# Side-chain preferences of a minibinder against a DUF2958 domain

The target is a DUF2958 domain-containing protein from Bacteroidota, possibly one domain of a longer chain: MKLYTQAQYEQLIKNGQNRGKDHYPVIKLFMPGTGCTWLITELDPEEPDLAFGLCDLGMGFPELGYVSLDEISSVKTRWGLGVERDLHFEAKYPISVYASAARSRDCITEDDTILSRFLKKKPPGCTPS

The starting design is a 63-residue minibinder: NLLIKFLRKILRQGNWVEVQIKAIRIILKVQEGASPEELRKELKDFGLSDEEIDAIIKEVYSQ

Computed backbone of the complex, before any changes:
């Protein structure tokens, strides 16, 4: 299974050319039969195997970081299952929201009621700018 | 959880790409019922001291 489409690859590279922005995850990867999940926002344009995103290894410590797509694809379960792309994933929030929600839950969550709590909105009564 | 604590410490010190794949292999072996001897071998390859490994093994396989 390919980990990204051509369109997703182009978006991931474009995001990697604009580091420091709070990008939306482009793809969700997981390893079936494990607790491993990754929400990937960027590929390094100089080394496109190097991805950045929210990494959850199923141990209660989701963290933002880098991951080699070739390396994680090299790992198989004893049943031969490897990393797959979630074909139904569509990001609704920037990566910072997913990371904050994951920290509060000790795992990546896609629950909108939880995710929406971490949106960074201006408080009521703030200046118009 | 001592294993998670050591993995997190190493991740914060850099070289995240190499550490992450080793962490995934260790997690998978524990999930698939690896023996203490198999886990010890993986943790030694990861560069942990015998004392750190002993503590992790005790915690993973204790009740």
């Amino acid at each position: 299974m390919k980990l990204y489409t051509q369109a997703q690859y182009e978006q991931l590279i474009k995001n990697g050319q604009n580091r420091g922005k709070d990008h939306y995850p482009v793809i969700k990867l997981f390893m079936p039969g494990t607790g491993c999940t990754w929400l990937i926002t960027e590929l390094d344009p100089e080394e496109p195997d190097l991805a950045f995103g929210l990494c959850d290894l199923g141990m209660g410590f989701p963290e933002l970081g880098y991951v080699s797509l070739d390396e994680i694809s090299s790992v198989k379960t004893r049943w031969g299952l490897g990393v797959e792309r979630d074909l139904h994933f569509e990001a609704k929030y920037p990566i910072s929201v997913y990371a904050s929600a994951a920290r509060s839950r000790d795992c990546i969550t896609e629950d909108d009621t939880i995710l929406s709590r971490f949106l960074k909105k201006k408080p009521p009564g703030c200046t118009p700018s | 959880n001592l294993l998670i604590k050591f993995l997190r410490k190493i991740l914060r010190q850099g070289n995240w790409v190499e550490v992450q794949i080793k962490a995934i292999r260790i997690i998978l072996k524990v999930q698939e019922g690896a023996s203490p001897e198999e886990l010890r071998k993986e943790l030694k390859d990861f560069g942990l001291s015998d004392e750190e490994i002993d503590a992790i093994i005790k915690e993973v396989y204790s009740q």

The site combines a hydrophobic patch on the target (M31, W38, L57, V67) with loops bearing M59 and F61, and V75 to R78. The binder's second helix lies across the patch, while its first helix meets target M59 and F61. Every structure and binding effect described here is computed, not measured. Each step is built on and compared with the best design so far, called the working design, and mutations always refer to the binder.

## 1. I24R and E32Q

In the I24R/E32Q variant, predicted binding is weaker than in the starting design. No reliable pose emerges. Binder I24 normally rests on target M31, W38 and L57, where burying a charge is probably costly. The other mutation removes an acid beside target R78, so either could be responsible. Both are discarded.

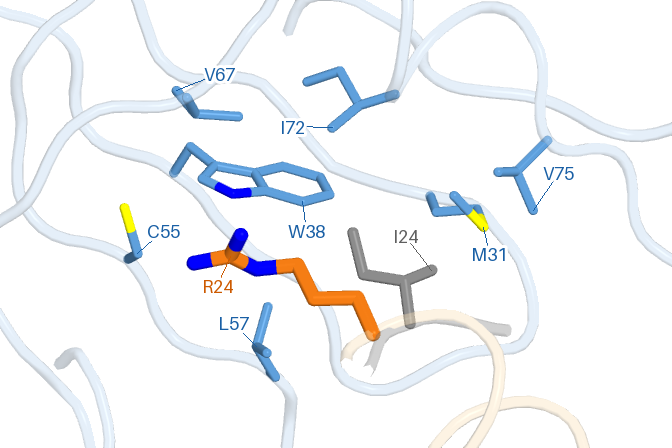
I24R near target M31, W38 and L57, with the variant laid onto the earlier pose (old side chain gray, new orange, target residues blue). The close-ups each come from a single predicted structure, whose polar contacts are dashed; the text goes by what most predictions agree on, which may be fewer bonds.

## 2. R8N and I24W

If R8N and I24W are applied, binding is expected to fall sharply. Again the binder cannot be placed with confidence. Tryptophan is hydrophobic but may be too bulky for the space that I24 fills, and asparagine may be too short to replace R8 against target F61. Neither is kept.

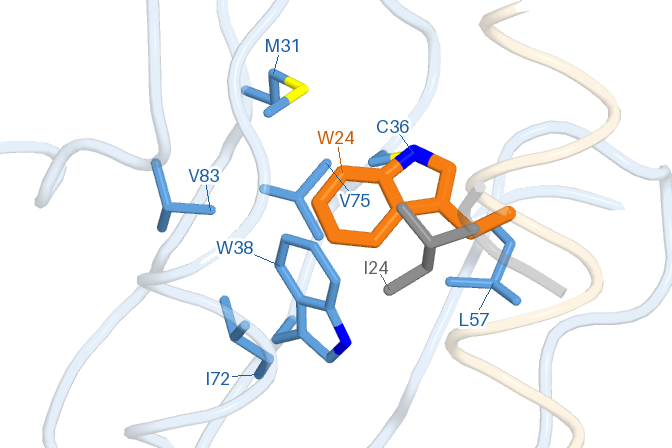
I24W among target M31, W38, L57 and I72.

## 3. R8Q and E32M

The computed effect of R8Q with E32M is reduced target engagement. Without a dependable pose, only the original contacts offer clues: binder R8 leans on target F61, and E32 lies against target R78 and hydrogen-bonds to its backbone. Disturbing either end of the interface might explain the loss, and the starting design stands.

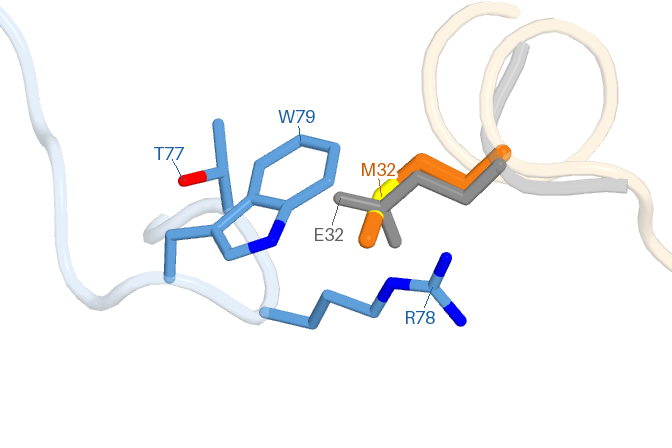
E32M beside target T77, R78 and W79.

## 4. R8K and W16M

In the R8K/W16M variant, the modelled interaction is stronger. Lysine retains the contact with target F61 and adds a hydrogen bond to the backbone of target M59. Where W16 only grazed target Y66, the flexible methionine settles against target C55 and G65. Together these gains apparently outweigh a lost hydrogen bond between binder Q20 and the target Y66 backbone. Both mutations enter the working design.

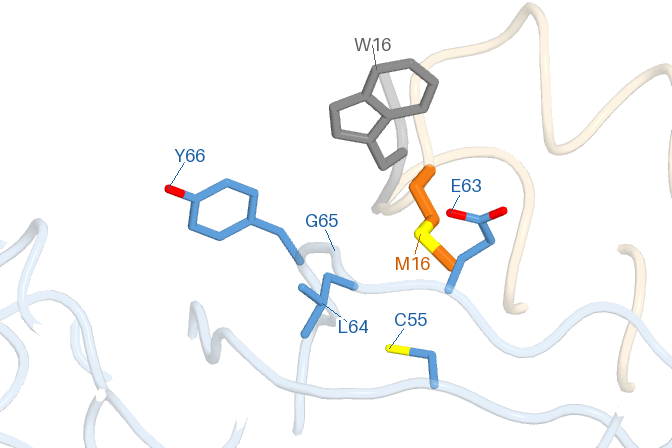
W16M near target C55, G65 and Y66.

## 5. I21P and I27L

With I21P and I27L applied, predicted binding rises substantially. The mutated residues themselves do not explain this: proline keeps target E71 but gives up V75, and leucine only brushes target L57 and M59. Elsewhere, binder L11 gains target M59 and I24 gains target C36. Proline often bends a helix, so a subtle reseating is plausible but unproven. Both are carried forward.

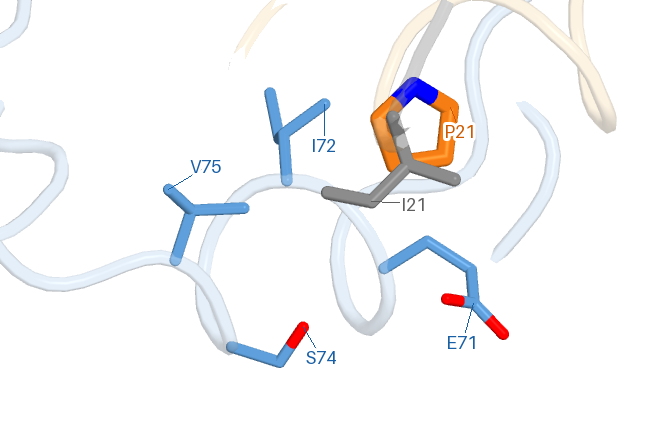
I21P near target E71 and V75.

## 6. L7D and L11Y

The computed effect of L7D with L11Y is a large drop in engagement. Both leucines pack against target M59. Aspartate now brings a charge to M59 and F61, a poor chemical match, while tyrosine leaves M59 for F61 and E63. Binder I4 also loses target M59, and R12 loses F61. The nonpolar cover over this loop seems to be disrupted, and the pair is dropped.

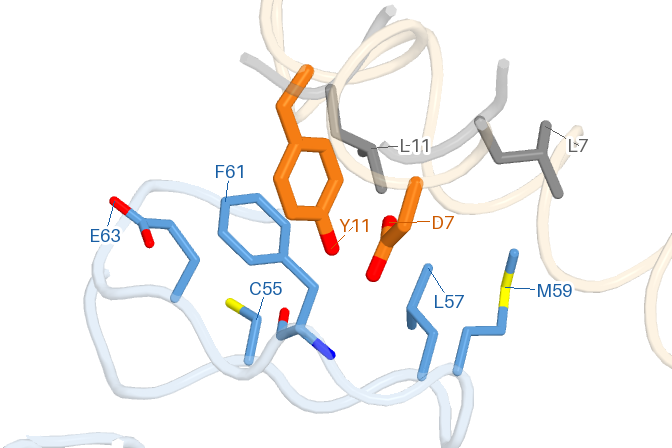
L7D and L11Y around target M59, F61 and E63.

## 7. I4A and E32A

In the I4A/E32A variant, predicted binding is much weaker. The pose shifts: A4 meets target F61 instead of M59, and A32 keeps target T77 but loses the packing and backbone hydrogen bond at R78. Binder L7 and L11 also leave target M59, although L3 moves onto it. Trimming both ends of the interface probably loosens the helices' alignment. The working design is unchanged.

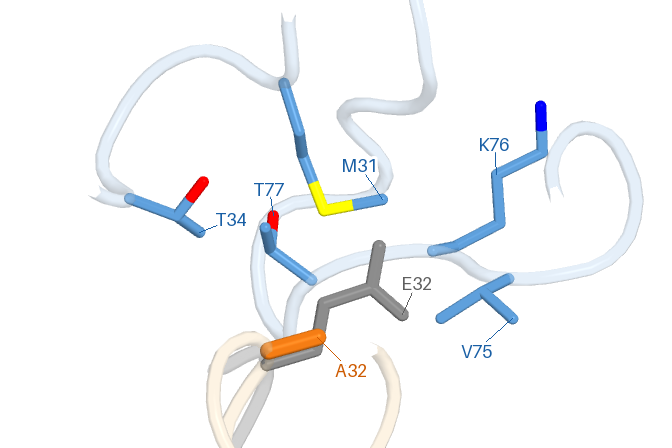
E32A near target V75 and T77, with the old binder laid onto the new pose.

## 8. L11W and Q20K

If L11W and Q20K are introduced, binding is expected to decline steeply. No trustworthy pose is found. Binder Q20 hydrogen-bonds to target W38 amid C55, L57 and V67; lysine cannot accept a hydrogen bond and would carry charge into this largely nonpolar setting. Tryptophan at 11 may also crowd target M59 and F61. Both are set aside.

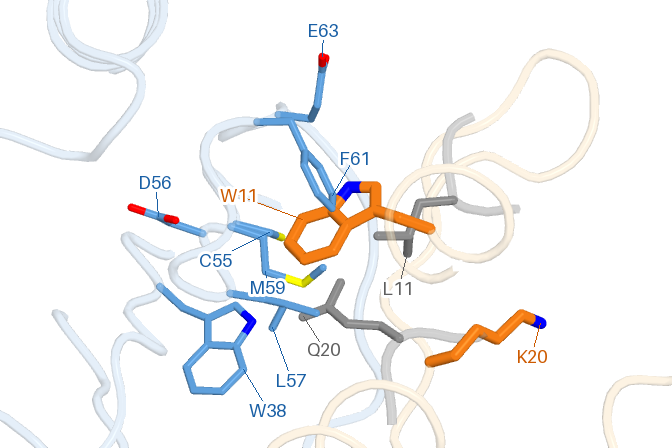
L11W and Q20K near target W38, L57, M59 and F61.

## 9. Q20M and R25H

The modelled effect of Q20M with R25H is lower engagement. Methionine preserves the packing on target C55, L57 and V67, but not the hydrogen bond to W38. Histidine loses arginine's hydrogen bond to target S74 and hardly reaches V75. A new salt bridge from binder R12 to target E63 apparently cannot compensate, and neither mutation is retained.

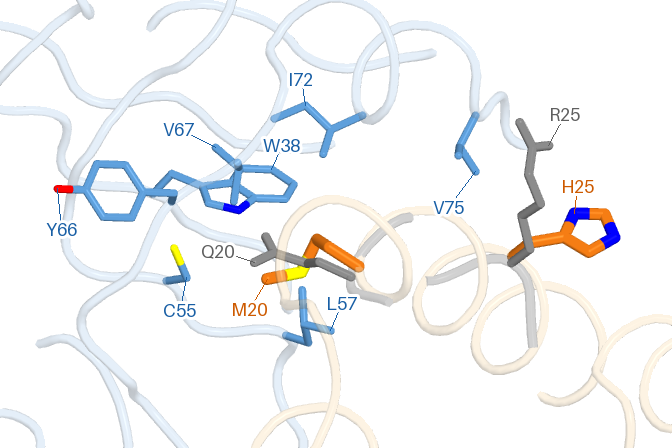
Q20M and R25H near target W38, L57, V67 and V75.

## 10. L11M and V19L

In the L11M/V19L variant, computed binding is stronger. The unbranched methionine exchanges target F61 for L57 while keeping M59. Binder K8 and L27 also pack on target M59, and K8 regains its hydrogen bond to that residue's backbone. Position 19 makes no lasting target contact, so L11M is the likelier cause, though it is not tested alone. Both join the working design.

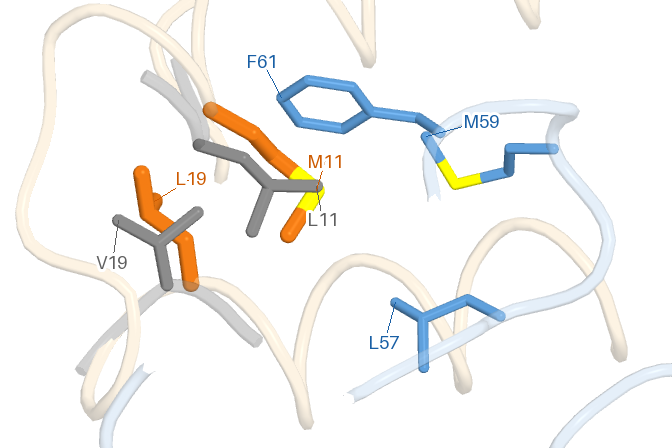
L11M and V19L, shown with target L57, M59 and F61.

## 11. R12K and Q13E

If R12K and Q13E are applied, predicted binding stays about level. Lysine rests on target F61 as arginine does, presumably through its similar hydrocarbon stem, and position 13 has no stable target contact either way. An extra backbone hydrogen bond between binder E32 and target R78 brings no evident benefit. The working design stays as it is.

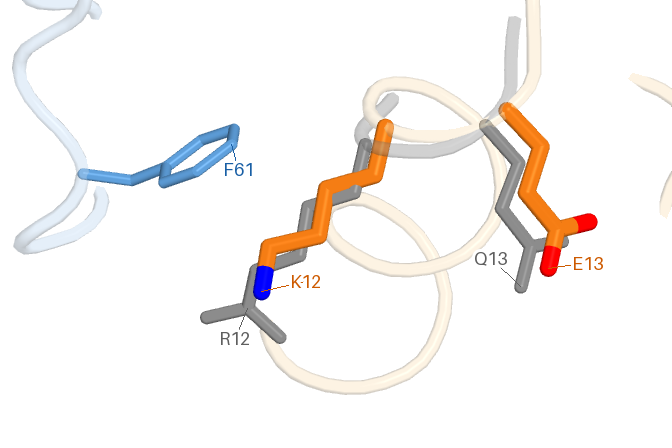
R12K and Q13E, shown with target F61.

## 12. K8V and I56V

The computed effect of K8V with I56V is improved engagement. Valine at 8 gives up the hydrogen bond to the target M59 backbone but still packs on M59 and F61, whose nonpolar side chains may suit a compact, uncharged partner. Binder Q20 recovers its hydrogen bond to the target Y66 backbone, and L28 gains target T34. Position 56, in the binder's fourth helix, makes no steady target contact, and its contribution is unknown. Both are adopted.

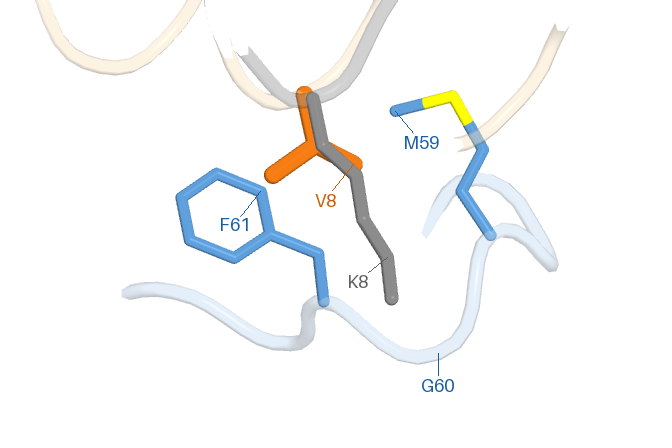
K8V beside target M59, G60 and F61.

## 13. M16I and E32V

In the M16I/E32V variant, the predicted interaction is far weaker. The shorter, branched isoleucine loses methionine's contacts with target C55, E63 and G65. Valine meets target V75 and T77 but abandons R78. As in step 7, the pose moves, here pulling binder L7 and V8 off target M59, which suggests that E32 helps position the binder. The pair is discarded.

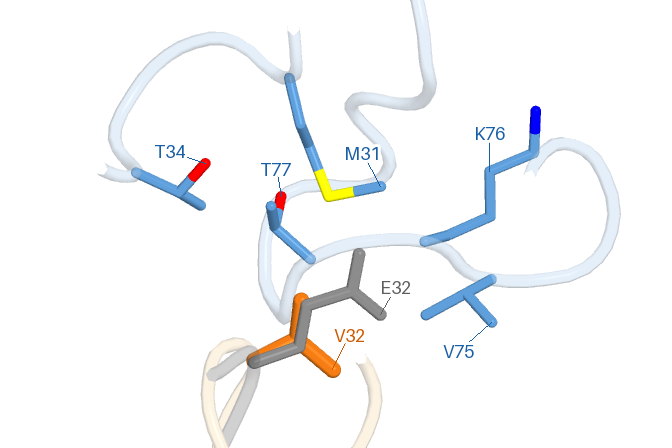
E32V near target V75 and T77, with the old binder laid onto the new pose.

## 14. I4Y and L28Y

With I4Y and L28Y applied, binding is expected to go down. Y4 still touches target M59, while Y28 keeps target T77 and trades T34 for K76. Rigid rings may fit these loops less well than aliphatic side chains, but the contacts give no clear explanation. Neither is kept.

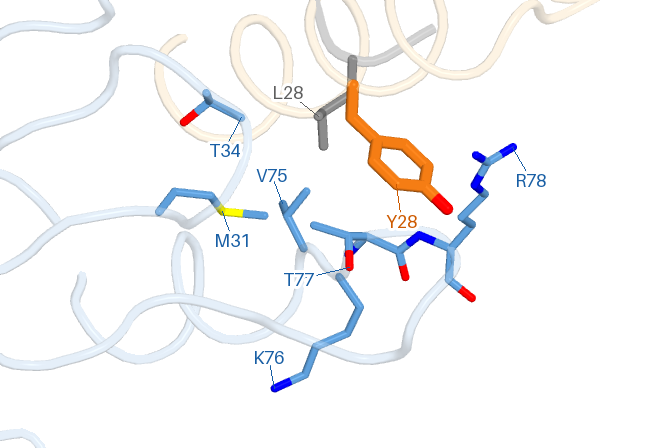
L28Y near target T34, K76 and T77.

## 15. M16R and V17A

The modelled effect of M16R with V17A is reduced engagement. Arginine forms a salt bridge with target E63 but surrenders the packing on C55 and G65. Alanine keeps target Y66 and no longer reaches L50. The ion pair seems not to repay the lost packing, and the working design stands.

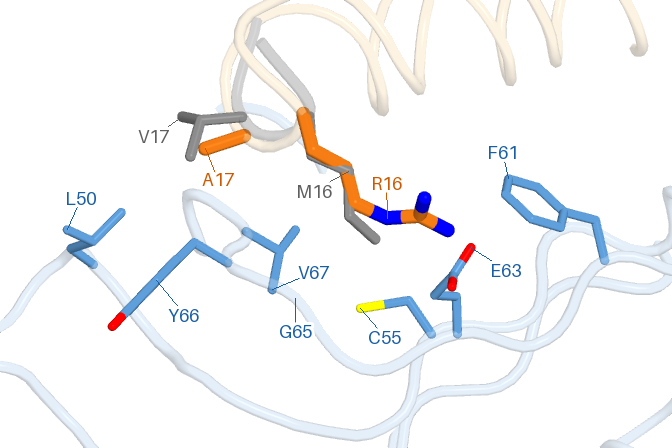
M16R and V17A near target L50, C55, E63 and Y66.

## 16. V8R and M16P

In the V8R/M16P variant, computed binding is weaker. Restoring arginine at 8 retains target F61 but loses M59. Proline, probably too short for methionine's place at target C55, E63 and G65, only skims Y66. Binder Q20 also loses its hydrogen bond to the target Y66 backbone, and I24 loses target I72. Both mutations are dropped.

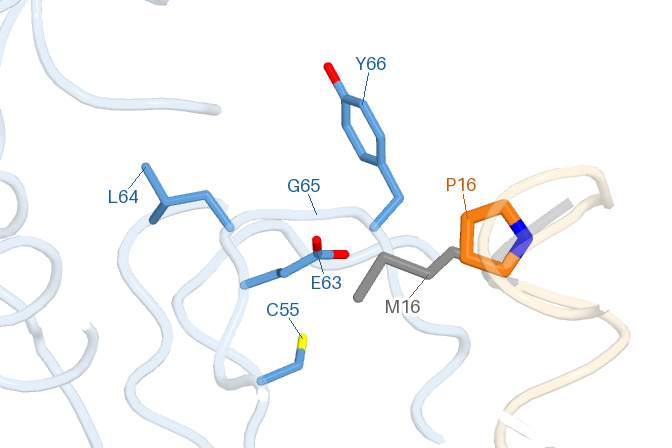
M16P near target C55, G65 and Y66.

## 17. N15D and M16W

If N15D and M16W are applied, predicted binding stays roughly flat. Position 15, in a binder loop, has no steady target contact. Tryptophan now packs on target C55, F61 and E63, unlike its glancing contact in the starting design. This surface thus seems to accept either large nonpolar residue, which cautions against crediting step 4 to methionine alone. The working design keeps N15 and M16.

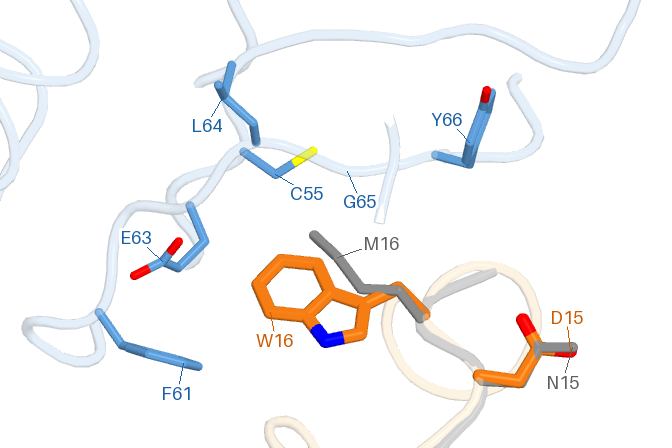
M16W and N15D, shown with target C55, F61 and E63.

## 18. V17F and L27E

The computed effect of V17F with L27E is diminished engagement. Phenylalanine adds target V67 and S68 to valine's L50 and Y66, yet binder M16 loses target C55 and G65, and V8 loses M59. The ring may push its neighbor away, while glutamate sets a charge against the nonpolar target M59. Neither is carried forward.

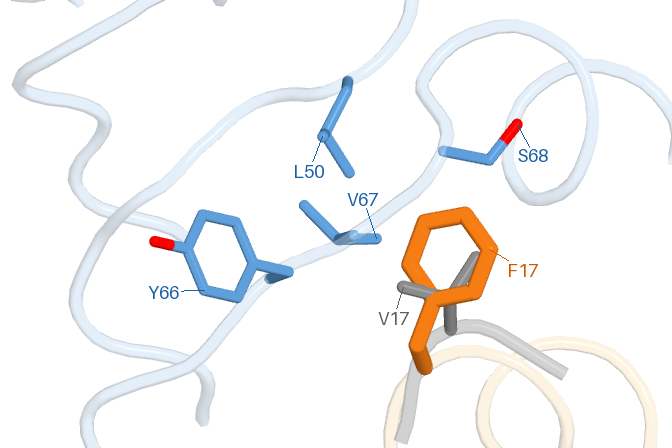
V17F among target L50, Y66, V67 and S68.

## 19. V8Y and V17S

In the V8Y/V17S variant, predicted binding is much weaker. Tyrosine keeps target F61 but exchanges M59 for L57, and the small, polar serine exchanges target L50 for V67 while keeping Y66. Binder L7 also loses target M59, and I24 loses I72. A salt bridge from binder R12 to target E63 again appears insufficient to offset disturbed packing. The pair is discarded.

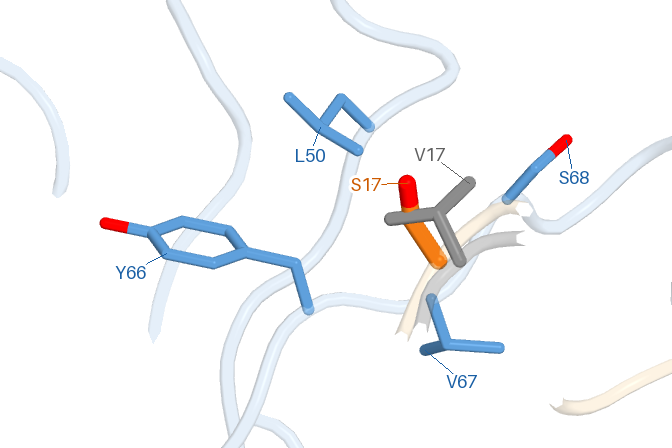
V17S near target L50, Y66 and V67.

## What the target wants from a binder

The best design comes from step 12 and carries R8V, L11M, W16M, V19L, I21P, I27L and I56V. Its predicted binding is far stronger than the starting design's, and its interface is modelled with confidence.

Its sequence is: NLLIKFLVKIMRQGNMVELQPKAIRILLKVQEGASPEELRKELKDFGLSDEEIDAVIKEVYSQ

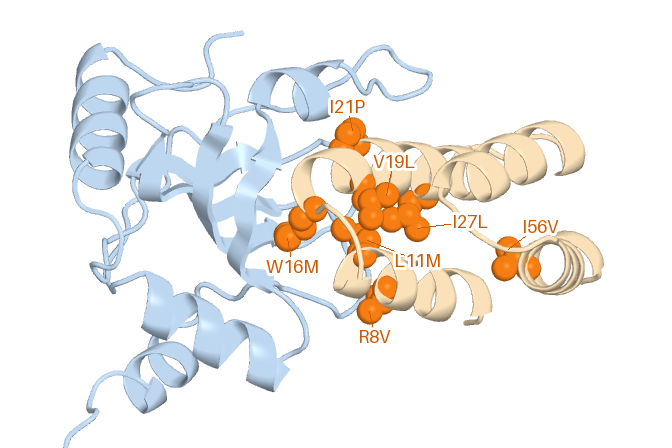
The final complex, with the target pale blue, the binder pale orange and side chains that differ from the start as orange spheres.

Because mutations come in pairs, preferences at single positions remain inferences. At the center, the predictions favor a medium-sized aliphatic residue, binder I24, on the patch around target M31, W38 and L57. Beside it they favor Q20, whose neutral amide hydrogen-bonds to target W38 and the Y66 backbone.

Around target L57, M59 and F61, they favor aliphatic side chains at binder positions 4, 7, 8, 11 and 27, with either arginine or lysine at 12. Position 16 suits methionine or tryptophan against target C55, and 17 suits valine against target L50 and Y66. P21 arrives together with L27 in the largest predicted gain. At the opposite end, the predictions favor keeping binder R25 on target V75, L28 on T34 and T77, and E32 on R78.

They disfavor charge at binder positions 7, 20, 24 and 27, aromatic bulk at 4, 8, 11, 17, 24 and 28, short side chains at 16, and replacing E32. Salt bridges to target E63 appear to be a poor exchange for close packing.